# Tuning a minibinder against a DUF1311 domain-containing protein

The target is a DUF1311 domain-containing protein from an unclassified Novosphingobium, and the sequence used here may be a single domain of it. Its binding site is a helical surface that mixes hydrophobic and polar side chains.

Target sequence: MAASAQFYLDQAAICEKAASVALLDNQRETLMRSHAAWMALANRELKIQAERIKRDHERIQAQQKEPTHV

Starting minibinder, 94 residues: SREEKFKKLATTAYIFVLALKGLALAEGDPELEKKVEELRKEFSKKKIREKFLEAKKKGMTPEEAFESFKKDVKKILEKLGNEKLLKIFEEFFS

Predicted complex (target, then binder):
């Protein structure tokens, strides 16, 4: 997994935790909006990584069709 | 305790900057991202901790240190001239 996806997930977790203990409604709302924003960034990065894994799988599968000597 | 209040307010200060960064980055606007990076450089976790430590050494109360932090952030946001960032600041500290 790319370090940037985990970094975004970590920031999202910090925001969600902070929102859960926030005493002021404005602050809680802002923190939850930021949580969603960090999650969106993480999900985008994870989708990019999933596309790479799919391309790598297709490449390996195509390579396995070629004869090799054992 | 006063020490715990300094620590709590410094944590709140950092959490606000983190919240602001997430909202700005998710916009996908390169100009906004550049402005947020300038803000991040001035208010990294380490620098915020240092600011609150210096305020404590000067004899400021935790509340006075937090007000000083808010003034510094607002000044930078006004210099950057972005209405969205300023609105987020005002809503958070209203």
């Amino acid at each position: 997994m790319a370090a940037s996806a985990q970094f975004y997930l970590d920031q999202a977790a910090i925001c969600e935790k902070a929102a859960s203990v926030a005493l002021l409604d404005n602050q809680r709302e802002t923190l939850m909006r930021s949580h969603a924003a960090w999650m969106a960034l993480a999900n985008r990065e994870l989708k990019i990584q999933a596309e790479r894994i799919k391309r790598d799988h297709e490449r390996i599968q195509a390579q396995q069709k070629e004869p090799t000597h054992v | 305790s006063r020490e715990e209040k300094f620590k709590k307010l410094a944590t709140t200060a950092y959490i606000f900057v983190l919240a602001l960064k997430g909202l700005a980055l998710a916009e996908g606007d390169p100009e906004l991202e550049k402005k947020v990076e300038e803000l991040r450089k001035e208010f990294s976790k380490k620098k915020i901790r240092e600011k609150f430590l210096e305020a404590k050494k000067k004899g400021m109360t935790p509340e006075e240190a937090f007000e000083s932090f808010k003034k510094d952030v607002k000044k930078i946001l006004e210099k950057l001239g972005n209405e969205k960032l300023l609105k987020i600041f005002e809503e958070f500290f209203s």

Nothing here has been measured: all structures and effects on binding are computed predictions.

The starting binder meets the target in two places. On its first helix, I15 rests on target A18, L18 lies against target Q11, I14 and W38, and K21 and L25 also touch that tryptophan. Binder A19, L23 and A26 cover the stretch around target R33, S34 and A37. At the binder's C-terminal end, E91, F92 and S94 meet a patch formed by target N26, Q27, T30, L31 and R33.

Every substitution is in the binder. Each variant is made from, and compared with, the best design so far, called the baseline.

## 1. S94L

Would the S94L variant bind the target less well than the baseline? Yes, it is predicted to bind less well. Binder S94, in the terminal loop, hydrogen-bonds to target N26. Leucine has no hydroxyl and finds no lasting contact, and the backbone hydrogen bond between binder E91 and N26 disappears too. The serine may help hold this end of the binder in place, and it stays.

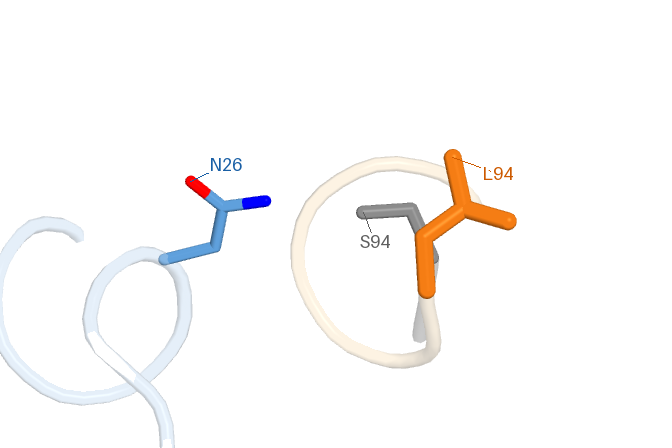
S94L beside target N26, with the old side chain in gray, the new one in orange and target residues in blue. These views use one predicted model apiece and draw its polar contacts as dashes; the text counts only contacts that most of the models share.

## 2. L23W+F92W+S94R

Is L23W+F92W+S94R expected to increase affinity? No, a large decrease is expected. In the baseline, binder L23 lies on target R33 and S34, F92 on target Q27, T30 and L31, and S94 bonds to target N26. The variant cannot be placed reliably on the target. Larger side chains may crowd both parts of the interface, but no single substitution can be blamed.

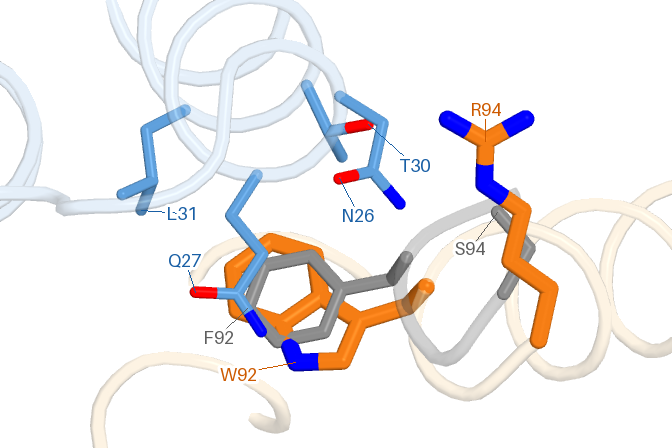
F92W and S94R with target N26, Q27, T30 and L31.

## 3. K21D+G22I+L23I

Should K21D+G22I+L23I be avoided? Yes, predicted binding drops sharply, and no dependable complex emerges. Aspartate lacks the long chain that binder K21 lays against target W38, and isoleucine reshapes the contact of L23. Binder G22 only grazes target S34, A37, W38 and L41, so a branched side chain there could prop the helices apart.

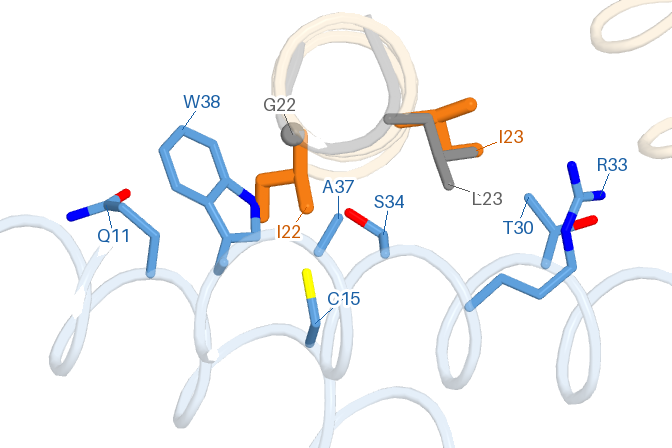
G22I and L23I laid onto the baseline pose, near target R33, S34, A37 and W38.

## 4. A26P

Could A26P strengthen binding? No, it is predicted to weaken it greatly. Binder A26 sits against target A37, a pairing of small side chains, whereas the proline variant has no trustworthy bound position. Proline cannot donate a helical hydrogen bond and may distort this part of the first helix.

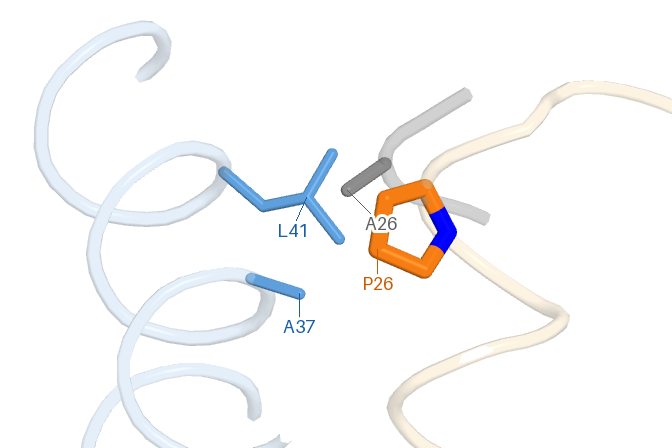
A26P with target A37 and L41.

## 5. T11K+L25I+F92I

Is T11K+L25I+F92I likely to hurt the interaction? Yes, the prediction is that it hurts badly. Binder T11 has no stable target contact, but L25 touches target W38 and F92 covers target Q27, T30 and L31. Losing that aromatic ring is a plausible cause, though the substitutions come together and the new contacts are too uncertain to read.

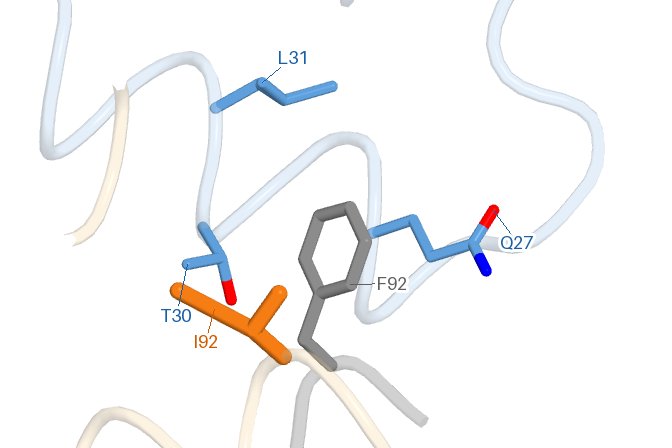
F92I with target Q27, T30 and L31.

## 6. I15L+A19N+S94N

With I15L+A19N+S94N, is binding tightened or loosened? Much loosened, according to the model, which finds no convincing way to dock it. The substitutions alter binder I15, which rests on target A18, along with A19 and S94, which hydrogen-bond to target S34 and N26 respectively. Asparagine can form hydrogen bonds too, but it needs more room than either alanine or serine.

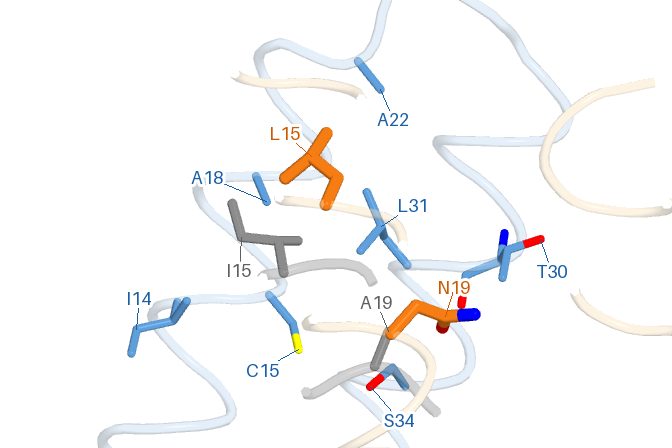
A19N and I15L with target residues including I14, A18, L31 and S34.

## 7. A19K

Would A19K bind less well than the baseline? Yes, far less well in the prediction. Binder A19 sits close enough to target S34 for a backbone hydrogen bond, and with lysine the complex is no longer well defined. Because this substitution comes alone, it suggests that the close approach leaves little room for a long, charged side chain.

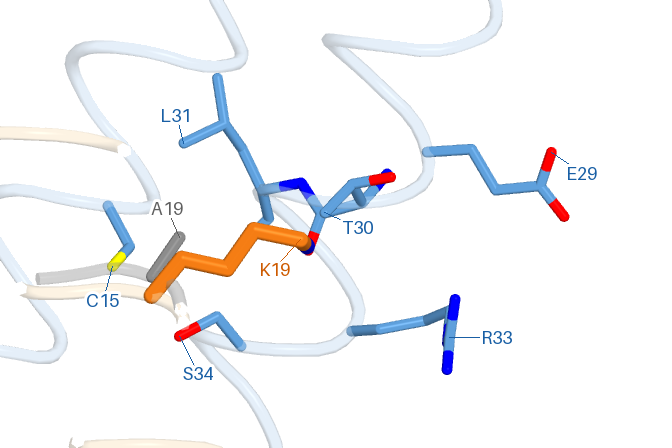
A19K overlaid on the baseline pose, near target T30, L31, R33 and S34.

## 8. L18Q+G22D+F92V

Is L18Q+G22D+F92V expected to raise affinity? No, a steep fall is expected, with no reliable bound arrangement. Binder L18 lies against target Q11, I14 and W38, and glutamine makes that contact more polar. Aspartate adds charge where G22 faces the target, and valine removes the ring of F92. Any of these could contribute.

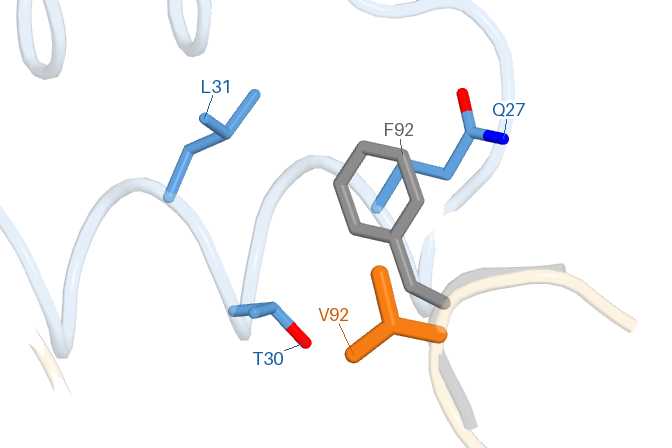
F92V overlaid on the baseline pose, with target Q27, T30 and L31.

## 9. L18I+A19Y+K21M

Is L18I+A19Y+K21M one to avoid? Yes, computed binding falls a long way. Binder L18 and K21 both touch target W38 in the baseline, and their replacements still offer hydrocarbon surface. Tyrosine in place of A19, beside target S34, is the natural suspect given A19K, but there is no dependable structure to confirm it.

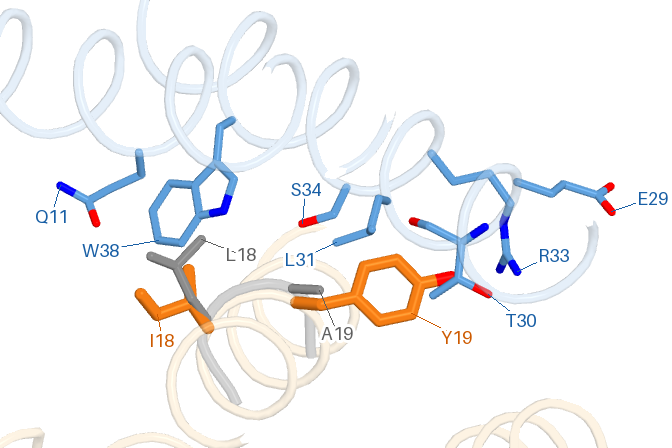
L18I and A19Y laid onto the baseline pose, near target Q11, L31, S34 and W38.

## 10. L18I+L23P+L25F

Could L18I+L23P+L25F boost binding? No, predicted binding stays about level, so the baseline is unchanged. Binder I18 keeps target I14 but trades Q11 and W38 for C15, A18 and L31. Binder P23 holds target S34 without R33, and F25 still meets target W38.

Elsewhere, binder I15 reaches target A22, A19 touches target L31, and G22 gains a backbone hydrogen bond to target S34. Binder A26 leaves target A37, and F92 loses its bond to target Q27. Gains and losses appear to cancel, even with a proline in the helix.

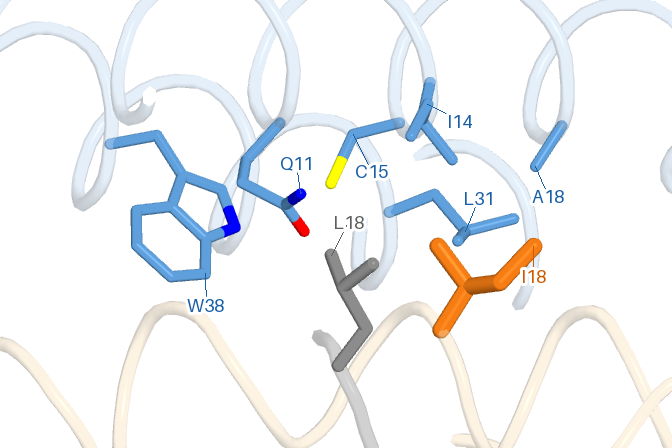
L18I with target Q11, I14, C15, A18, L31 and W38.

## 11. L18W+A19L+L25I

Is L18W+A19L+L25I likely to harm the interaction? Yes, severe harm is predicted, and the binder's placement becomes uncertain. Binder L18 and L25 both lean on target W38 in the baseline, while A19 adjoins target S34. Extra bulk at 18 and 19 may overfill the interface, which would agree with the earlier variants that enlarge A19.

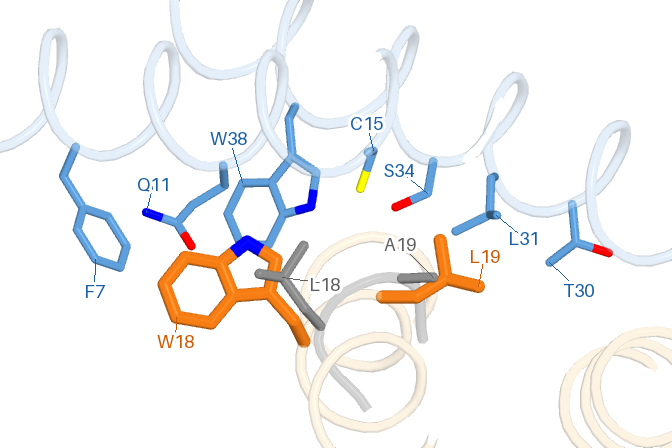
L18W and A19L overlaid on the baseline pose, near target Q11, C15, S34 and W38.

## 12. F92Y

Does F92Y tighten or loosen binding? It tightens it, by the model's account. Tyrosine keeps the backbone hydrogen bond to target Q27 and the packing against Q27, T30 and L31, while binder E91 loses its salt bridge to target R33. A ring with a hydroxyl may suit this partly polar patch, but the contacts do not explain the gain. F92Y is carried into the new baseline.

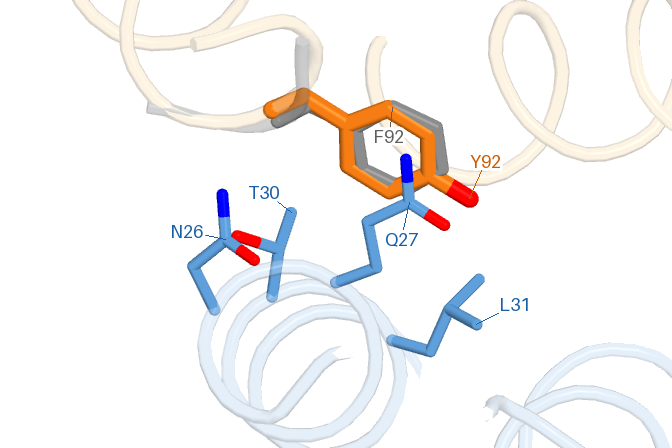
F92Y with target N26, Q27, T30 and L31.

## 13. Y92P

Would Y92P bind less well than the new baseline? Yes, it is predicted to bind far less well, with no credible docked position. Proline removes the ring that covers target Q27, T30 and L31. It also constrains the backbone at a residue that bonds to Q27, so both packing and helix shape may suffer.

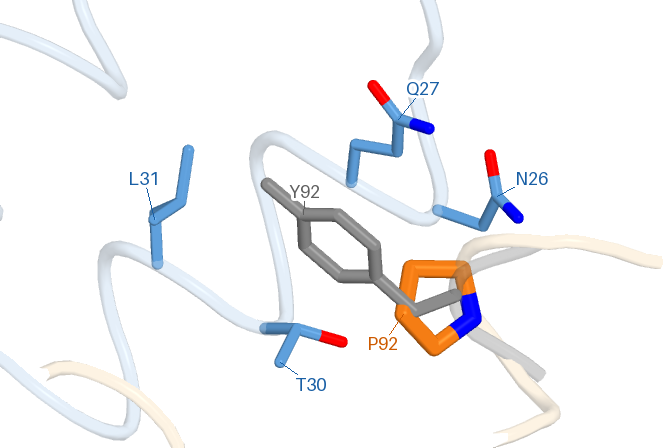
Y92P laid onto the baseline pose, with target N26, Q27, T30 and L31.

## 14. A19H+G22V+Y92L

Is A19H+G22V+Y92L expected to increase affinity? No, a large loss is expected. Binder A19 and G22, both near target S34, become bulkier, while position 92 gives up its ring beside target Q27 and T30. The model settles on no clear complex, so crowding and lost packing remain possibilities that cannot be separated.

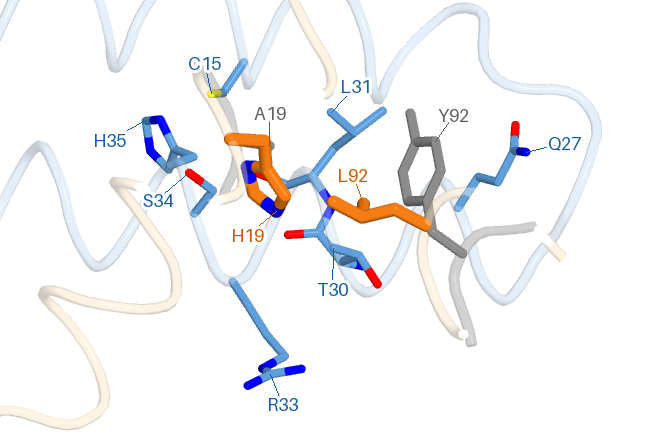
Y92L and A19H overlaid on the baseline pose, near target Q27, T30, L31 and S34.

## 15. L18V+K21A+E91D

Should L18V+K21A+E91D be avoided? No, it boosts predicted binding, and all three substitutions join the baseline. Like the leucine before it, binder V18 lies against target Q11, I14 and W38 and has a backbone hydrogen bond to W38. Binder A21 still touches W38, and D91 keeps the backbone bond to target N26.

Each side chain is shorter, yet its partners are the same. Shorter chains may fit more closely or give up less freedom on binding, but that is an inference, and none of the three can take the credit alone.

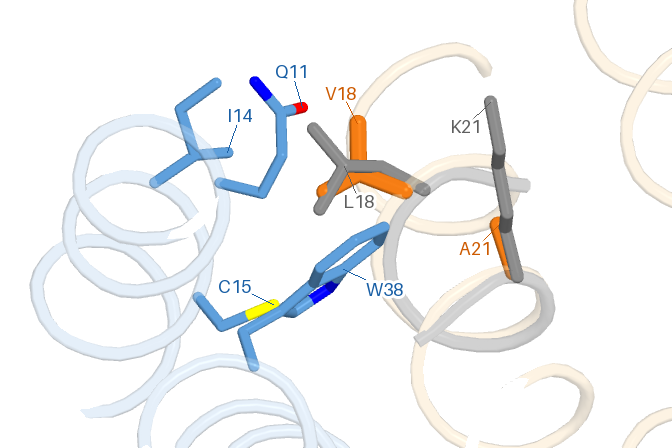
L18V and K21A with target Q11, I14, C15 and W38.

## 16. E37F

Could E37F improve binding? No, modelled binding stays about the same. Position 37 is on the binder's second helix, and neither glutamate nor phenylalanine makes a persistent contact with the target. A hydrophobic ring presumably adds little without a partner, and E37 is retained.

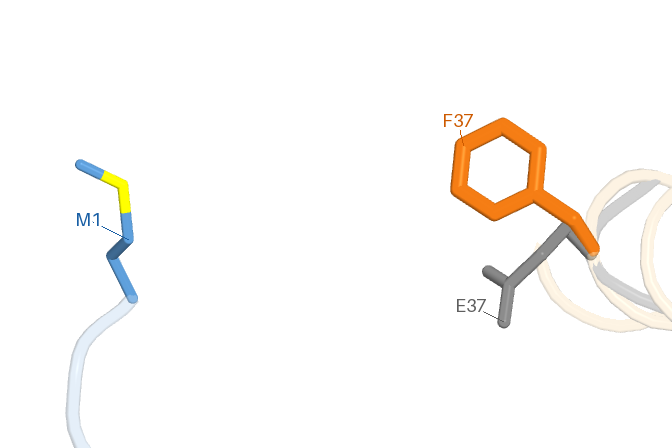
E37F with target M1.

## 17. I15M

Is I15M likely to hurt the interaction? No, it is predicted to stay much as it is. Binder I15 touches target A18, while the longer, more flexible methionine also reaches target I14 and K17. Binder Y92 picks up target L31, a contact absent from the current baseline. Extra contacts need not mean a better design, and I15 stays.

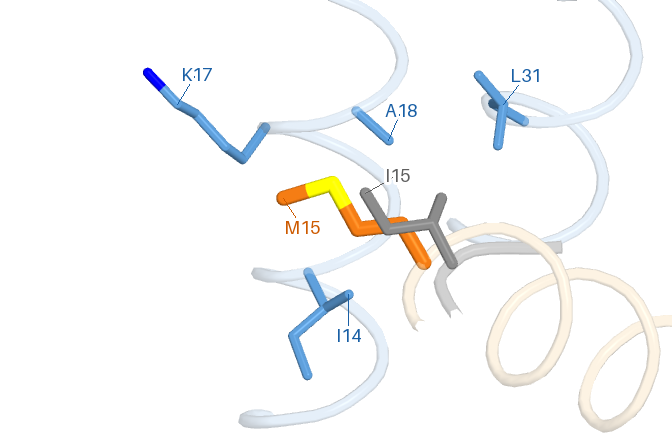
I15M with target I14, K17, A18 and L31.

## 18. G22P+A26F+Y92L

With G22P+A26F+Y92L, is binding tightened or loosened? Greatly loosened, going by the prediction. Binder P22 presses on target S34, A37 and W38, which glycine only brushes. Binder F26 extends past target A37 to A40 and L41, and I15 gains target I14.

However, binder L25 loses target W38, and L92 swaps packing on target Q27 for L31, although its backbone bond survives. The added bulk may shift the first helix, and the missing ring may cost more still.

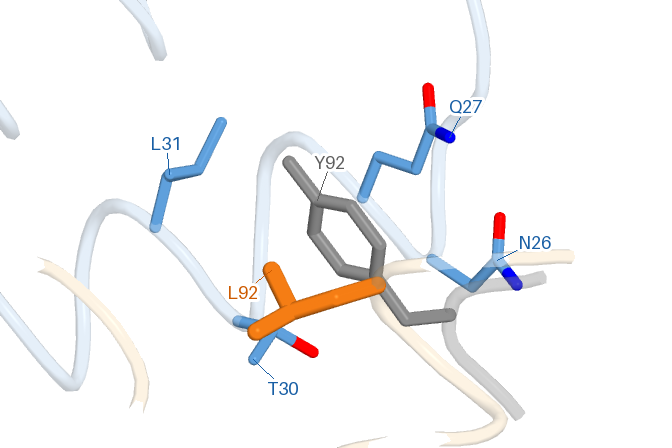
Y92L with target N26, Q27, T30 and L31.

## 19. V18E+A21L+L23H

Would V18E+A21L+L23H bind less well than the baseline? Yes, far less well, as computed. Binder E18 gains a hydrogen bond to target Q11 and H23 gains one to target S34, while I15 and Y92 add contacts with target I14 and L31 respectively.

Yet E18 no longer packs against target I14 or W38, despite keeping its backbone bond, and binder L21 only skims W38. The new polar bonds probably cannot repay the lost hydrophobic packing.

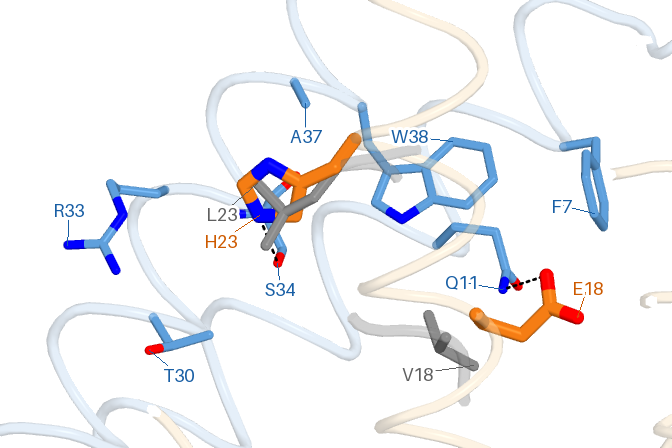
V18E and L23H with target residues including Q11, R33, S34 and W38.

## The final design

The best design overall is variant 15, which carries L18V+K21A+E91D+F92Y and is predicted to bind far better than the start. Its interface is modelled with confidence and also includes binder R40, on the second helix, lying against target F7.

Final sequence: SREEKFKKLATTAYIFVVALAGLALAEGDPELEKKVEELRKEFSKKKIREKFLEAKKKGMTPEEAFESFKKDVKKILEKLGNEKLLKIFEDYFS

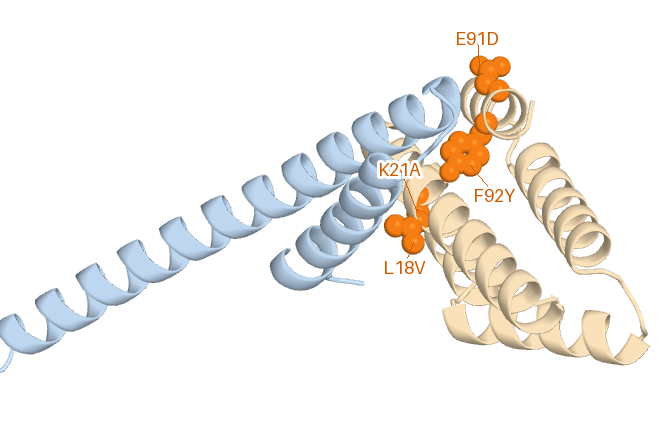
The whole final complex, with the target in pale blue, the binder in pale orange and the side chains that differ from the start as orange spheres.

## What this target wants from a binder

The predictions favor a helix with compact, nonpolar side chains around target W38: valine at binder position 18, which also meets target Q11 and I14, alanine at 21 and leucine at 25. Binder I15 and L23 extend this surface. Facing target S34 and A37, they favor keeping binder A19, G22 and A26 small, although the evidence for G22 comes only from combined substitutions.

At the C-terminal end, they favor tyrosine at binder position 92 against target Q27 and T30, and serine over leucine at 94. Aspartate at 91 keeps the backbone bond to target N26, and a salt bridge to target R33 appears dispensable.

The predictions argue against larger residues at binder positions 19 and 22, proline at 26 or 92, and combinations that remove the ring at 92 or give up packing on target W38 for new contacts elsewhere.